Client: How does a nanobody grip a site where greasy side chains lie among charged ones? My target is the type VI secretion system-associated protein TagF, from Betaproteobacteria.

Target sequence: MLPGESAPGWYGKLPALGDFASRRLPQGFVAAWDGWLQRGLAYSQEHLGAAWLDSFLTAPVWRFVLGERTLDTGAWAGIVLPSVDRVGRYFPLTLCAPLPAFSPTAATLGALTRWTAALEDVARAGLDPLATVDSFDASLAGCPAPLLPATPPSALGDALLRGDAFVRLSGGDGAGLPVVAGDAASHLGAALFAPYTLWWCSGDAGAADGFACHGMPSAAVFARMLQYAPGQA

Starting nanobody: QVQLVESGGGLVQAGGSLRLSCAASGSTFFPFPPGWYRQAPGKQRELVATIELDGSTEYADSVKGRFTISRDNAKNTVYLQMNSLKPEDTAVYYCRHFVLVDGRFRKYWGQGTQVTVSS

Backbone model:
């Protein structure tokens, strides 16, 4: 990992810990993410009652991308999964990293799918009763988020989002129309995705098995995420 | 490999009592709560009772006040005391435990024990 490159952070509980911990995550992100988790957990506990714990412990590993206008903390990607601390208190474990402005393409989602699979391996090793927090954290630090292309500014993209009746095409210092168009496509993708979150599980044969939301999933959707059974019809 | 063996079922008259046992063999049920489920003919399997590590319990509404779940950690055994039995309690009763294996919470079931409550 190059100097200045961020390693993924984590938040939640591990069997080796007696309480919550967080590393390499800004306090603002942790506060917003925890607020969302707490609302989802509270709602699901009330609505699932005696079935809640079975649903929580058997919930899949959810992989995610958060658009930059969802938690007001920028774009993020990572995983969240069921976990427990040393004294038997249940809470999700989250492994994640910040992203640049995200445009959903085959290339970007392919890279994130491979990365989140690697994160899942790290998380599962960290849940081993013999694992230490330091060994888990070191493994996570060796698994940096993929470098995704920046989303350049695009006057054409901005004009299309506004619905302008006329737009002069200019590539600045000699950029051709294909570059101008390509920049606009990336810009539009990022702009349109920005208020959305994307969620998926690993399924057989790499089939899409997930959903997108405007904003963070509601507490009711969170409860359904706990009961989701990948690979079943 | 975790194995769960239920016992204590049988035929009983309405108003009677039974005590079910679920003996576990294999590694590491801790810290994960065991539970009892039941399945009547033609119905889906339903949760009856669970007991958490801290001793707190949850019950289905239909059995509250009549059934008590308990655990003997020294014997790796979970019990379901069933009092004031009704014909509606007739079902196959299953024990379920969770084990943390390879970073996954794995669910294990027993083979079931029949409880029949005659009117």

Consultant: It has to cover nonpolar target residues such as Leu57, Val84 and Leu127 while accommodating the charges of Asp54 and Arg124. All structures and binding effects here come from computation, not measurement. Numbering is sequential along each chain, with no antibody scheme.

Client: The first trial puts lysine in place of Phe98, in the binder's CDR3 loop. What happens?

Consultant: Predicted binding is far weaker. Phe98 rests against the target's Asp54, Leu57 and Thr58, whereas the variant cannot be placed reliably. Lysine probably cannot replace the ring's broad packing surface, even with an acid nearby.

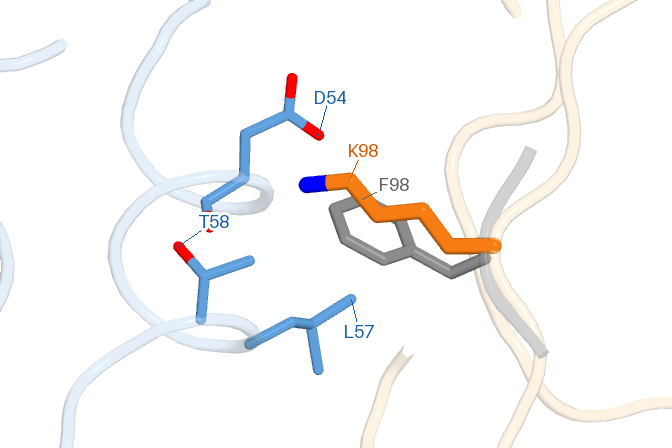
Lysine in place of Phe98 near target Asp54, Leu57 and Thr58, with the old side chain gray, the new one orange and target residues blue. The close-ups each come from a single predicted structure, whose polar contacts are dashed; some don't hold up in repeat predictions, and the text doesn't count them.

Client: What about asparagine in place of Phe32 in CDR1, with serine in place of Arg104 in CDR3?

Consultant: Predicted binding is about the same. Serine hydrogen-bonds to target Arg124, removing a close pairing of positive charges, while position 32 stays marginal. Despite some new packing elsewhere, the starting design remains the incumbent, our best so far.

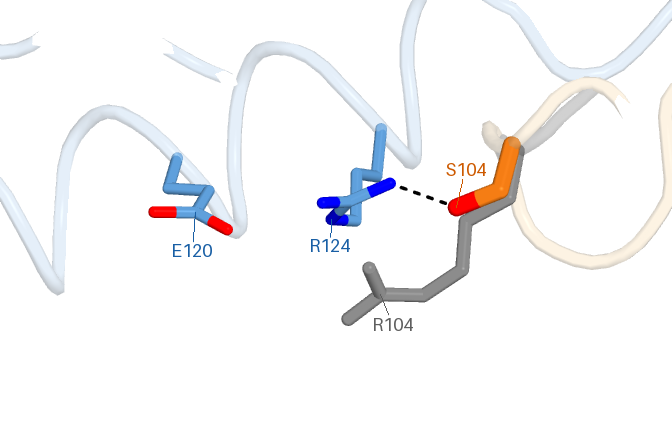
Serine in place of Arg104, with target Glu120 and Arg124.

Client: And phenylalanine in place of the binder's Leu53 in CDR2, with arginine in place of Gly103 in CDR3?

Consultant: By the model, this is far less likely to bind. Leu53 only grazes target Val87 and Gly88, while the Gly103 backbone hydrogen-bonds to target Arg124. The variant has no dependable pose. Arginine may crowd or repel Arg124, but either mutation could be responsible.

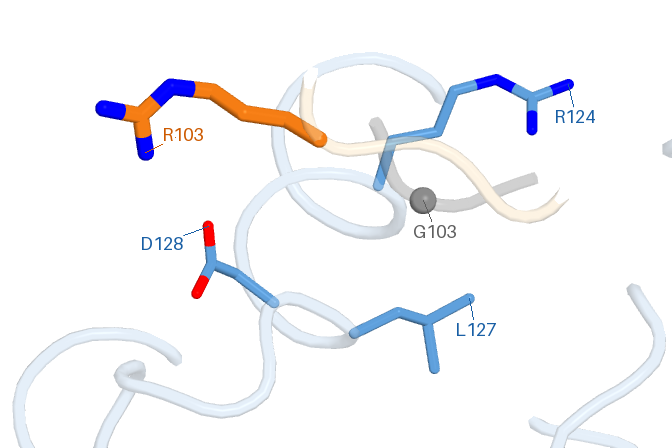
Arginine in place of Gly103, overlaid on the earlier pose beside target Arg124, Leu127 and Asp128.

Client: Suppose CDR3 takes isoleucine in place of Leu100 and threonine in place of Gly103?

Consultant: The modelled interface deteriorates sharply, leaving no trustworthy arrangement. In the incumbent, these positions meet target Leu127 and Arg124, respectively. Both replacements branch close to the backbone, which might distort the loop.

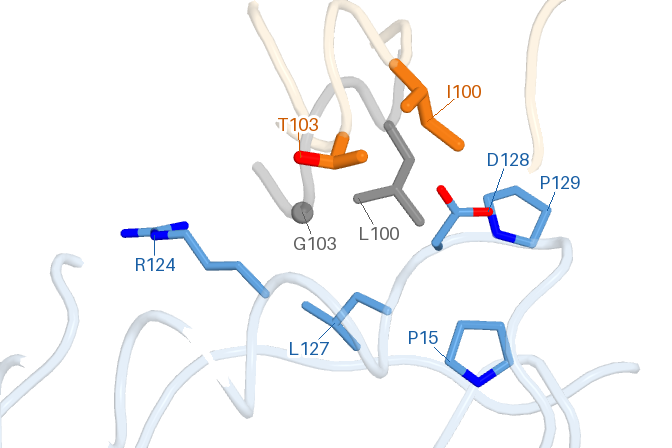
Threonine in place of Gly103 and isoleucine in place of Leu100, near target Pro15, Arg124 and Leu127.

Client: How about glutamate in place of Gly103 and tryptophan in place of Arg104?

Consultant: Much weaker binding is predicted. Both original residues contact target Arg124, and although an acid might seem suited to it, no convincing complex emerges. Every replacement of Gly103 so far accompanies a large loss, suggesting that the loop needs glycine's smallness or flexibility, though none is tested alone.

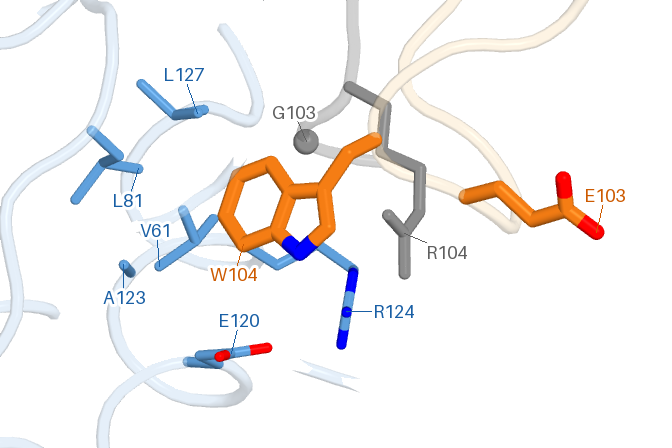
Tryptophan in place of Arg104 and glutamate in place of Gly103, near target Glu120, Arg124 and Leu127.

Client: What comes of leucine in place of Phe32 and tyrosine in place of Arg104?

Consultant: The modelled interface improves, and this becomes the incumbent. Leu32 packs against target Val84, which phenylalanine only brushes, and binder Leu53 settles against target Gly88. Tyr104 lies against target Arg124 without the like charge. Since the serine variant also removes that charge without a gain, packing may matter more, though the credit cannot be divided.

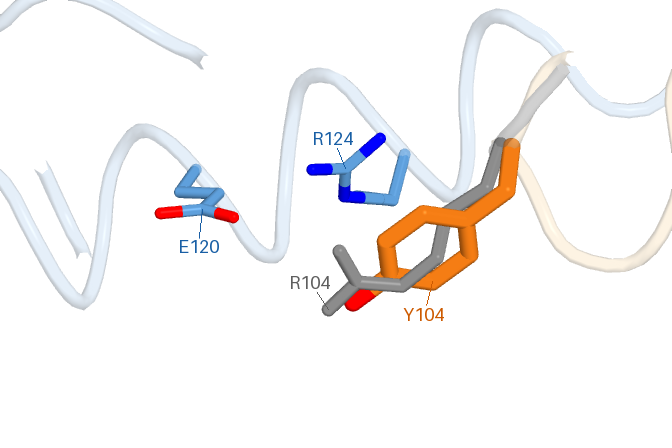
Tyrosine in place of Arg104, with target Glu120 and Arg124.

Client: In the binder's CDR2, what about glycine in place of Leu53 and leucine in place of Asp54?

Consultant: Predicted binding hardly moves, so the incumbent stays. Position 53 gives up its packing on target Gly88, while position 54, previously without a steady contact, reaches target Val87. The loss and gain may cancel.

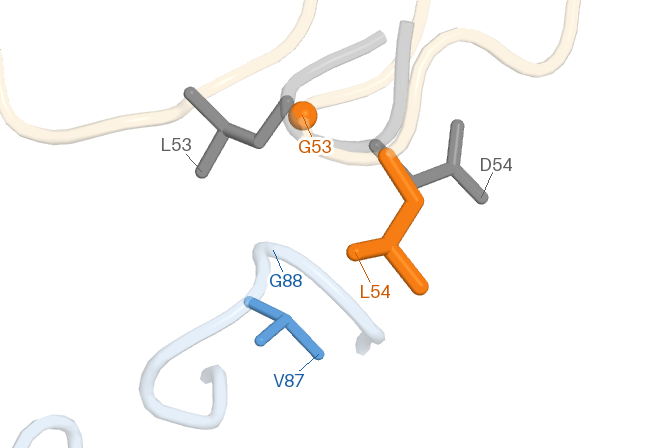
Glycine in place of binder Leu53 and leucine in place of binder Asp54, beside target Val87 and Gly88.

Client: And glutamine in place of Pro33, in CDR1?

Consultant: Predicted binding is far stronger, and the mutation is carried forward. Proline contacts target Tyr90, whereas glutamine lies against the target's Leu53. The binder's Leu32, Phe98 and Leu100 also gain packing on target Tyr90, Leu53 and Pro15, respectively. Releasing proline's backbone constraint may let the neighbouring residues seat better.

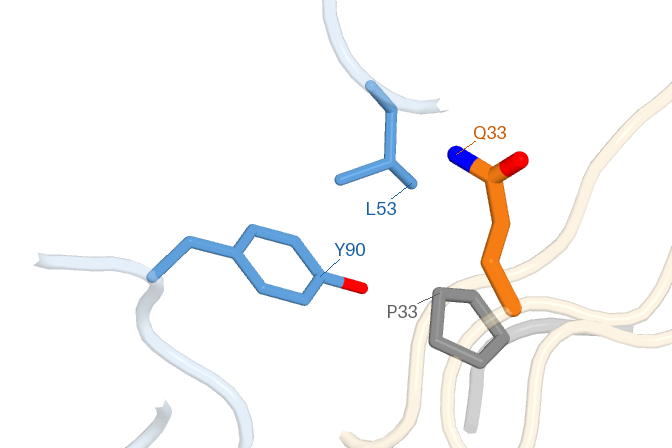
Glutamine in place of Pro33, with target Leu53 and Tyr90.

Client: What does tyrosine in place of Phe98 do?

Consultant: The design is about as likely to bind, by the model, so phenylalanine stays. Tyrosine keeps the packing on target Leu53, Asp54 and Leu57 and adds a hydrogen bond to that aspartate, while binder Lys107 stops packing against it. The new bond may only repay the cost of stripping water from polar groups.

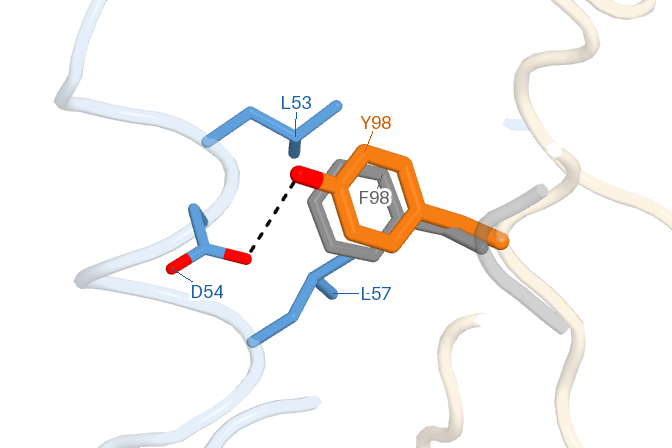
Tyrosine in place of Phe98, with target Leu53, Asp54 and Leu57.

Client: How does CDR2 fare with aspartate in place of Glu52 and isoleucine in place of Leu53?

Consultant: The modelled interface deteriorates. Glu52 hydrogen-bonds to target Tyr90, which the shorter aspartate scarcely reaches, while isoleucine preserves the contacts with target Val87 and Gly88. Lost reach is a plausible cause, although CDR1 contacts also rearrange.

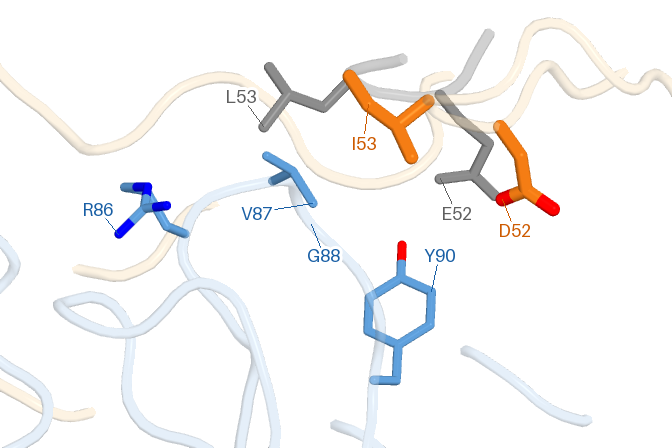
Isoleucine in place of binder Leu53 and aspartate in place of Glu52, near target Val87, Gly88 and Tyr90.

Client: Take glycine in place of the binder's Leu53, now with isoleucine in place of Phe105 in CDR3.

Consultant: That makes predicted binding much weaker. Phe105 spans target Leu57, Pro82, Ser83 and Val84, but isoleucine retains only Leu57. Glycine also surrenders packing on target Val87 and Gly88. Its earlier tolerance points toward the missing ring, though the neighbouring leucine may have compensated in that trial.

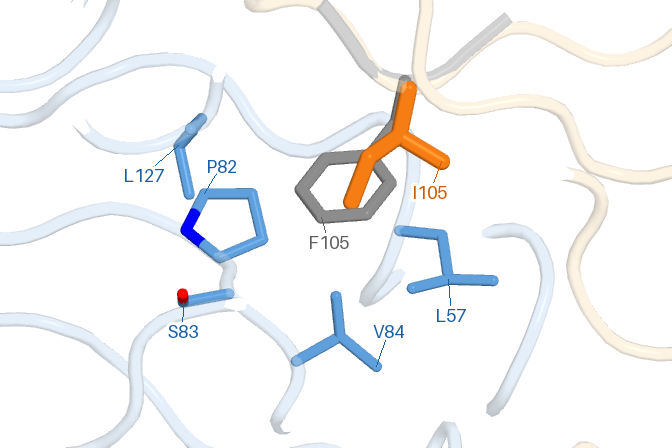
Isoleucine in place of Phe105, with target Leu57, Pro82, Ser83 and Val84.

Client: What about leucine in place of Gln33 and tyrosine in place of Leu100?

Consultant: Binding becomes far less likely, by the model. The incumbent's Gln33 meets target Leu53, and its Leu100 fits against target Pro15 and Leu127; the variant finds no reliable placement. Tyrosine may be too bulky there, but losing glutamine could also matter.

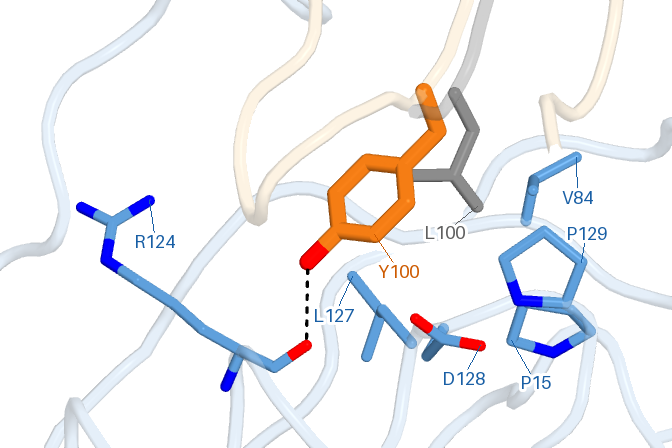
Tyrosine in place of Leu100, near target Pro15, Val84 and Leu127.

Client: And alanine in place of Phe98, with valine in place of Leu100?

Consultant: The modelled interface deteriorates severely, and the pose becomes uncertain. Both mutations shrink side chains that cover nonpolar target surface, Leu53 and Leu57 for the first and Pro15 and Leu127 for the second. Together they probably leave too little packing.

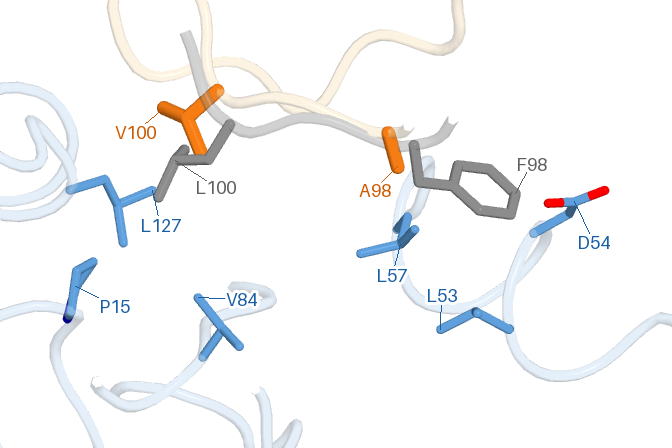
Valine in place of Leu100 and alanine in place of Phe98, near target Pro15, Leu53, Leu57 and Leu127.

Client: What follows from methionine in place of Pro34 in CDR1 and glycine in place of Asp102 in CDR3?

Consultant: Predicted binding is stronger, and both mutations join the incumbent. Neither position holds a steady target contact before or after, so their contacts do not explain it. Binder Gln33 gains a backbone hydrogen bond to target Tyr90, perhaps through a change in loop shape.

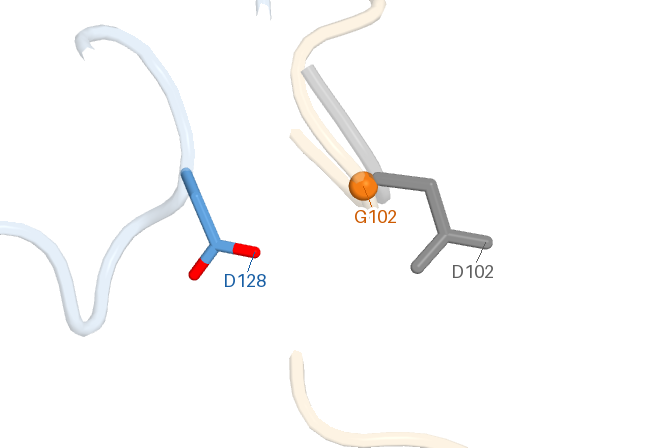
Glycine in place of Asp102, with target Asp128.

Client: How about asparagine in place of Phe30 in CDR1, with leucine in place of Phe98?

Consultant: This is less likely to bind, by the model. Phe30 covers target Val84, Arg86 and Pro129, while asparagine makes no lasting contact. Leu98 keeps target Leu57 and reaches Tyr90, but leaves Leu53 and Asp54. Binder Gln33 loses its contacts too. A new salt bridge from binder Arg96 to target Asp54 apparently cannot compensate.

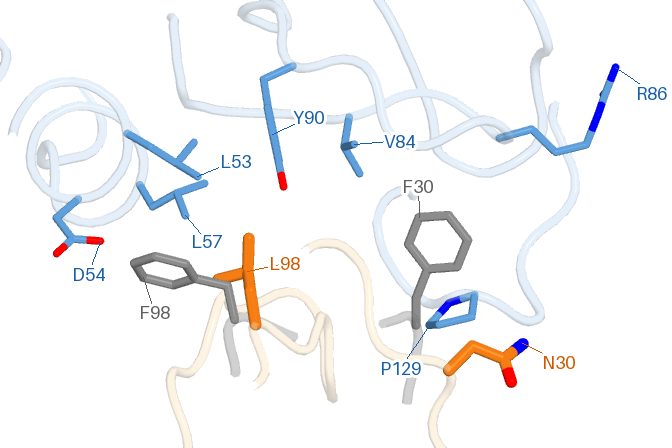
Leucine in place of Phe98 and asparagine in place of Phe30, near target Leu57, Val84, Tyr90 and Pro129.

Client: Which design comes out best overall?

Consultant: The one carrying Leu32, Gln33, Met34, Gly102 and Tyr104. Its interface is confidently modelled, and predicted binding is far stronger than at the start.

Final nanobody: QVQLVESGGGLVQAGGSLRLSCAASGSTFFPLQMGWYRQAPGKQRELVATIELDGSTEYADSVKGRFTISRDNAKNTVYLQMNSLKPEDTAVYYCRHFVLVGGYFRKYWGQGTQVTVSS

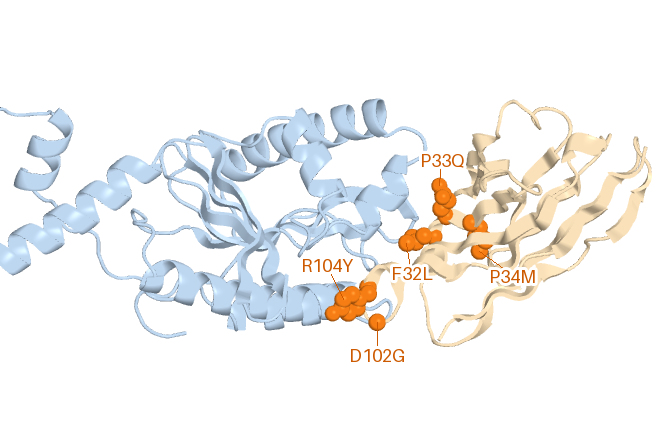
The final complex, with the target pale blue, the binder pale orange and side chains that differ from the start as orange spheres.

Client: So what does this target want from a binder?

Consultant: The predictions favor broad nonpolar coverage. That means aromatic rings at binder positions 98 and 105 around target Leu57, and leucine at 100 against target Pro15 and Leu127. Binder Phe30 and Leu32 cover target Val84, while an uncharged Tyr104 lies against target Arg124.

Polar contacts complete the modelled fit: binder Glu52 reaches target Tyr90, Lys107 pairs with target Asp54, and the Gly103 backbone bonds to target Arg124. Glutamine at 33 is the clearest single gain, while Met34 and Gly102 are supported only as a pair.

The predictions argue against lysine at 98. Less certainly, because those mutations come in pairs, they also argue against removing the rings at 30, 98 or 105, reshaping Leu100, shortening Glu52 or giving position 103 a side chain.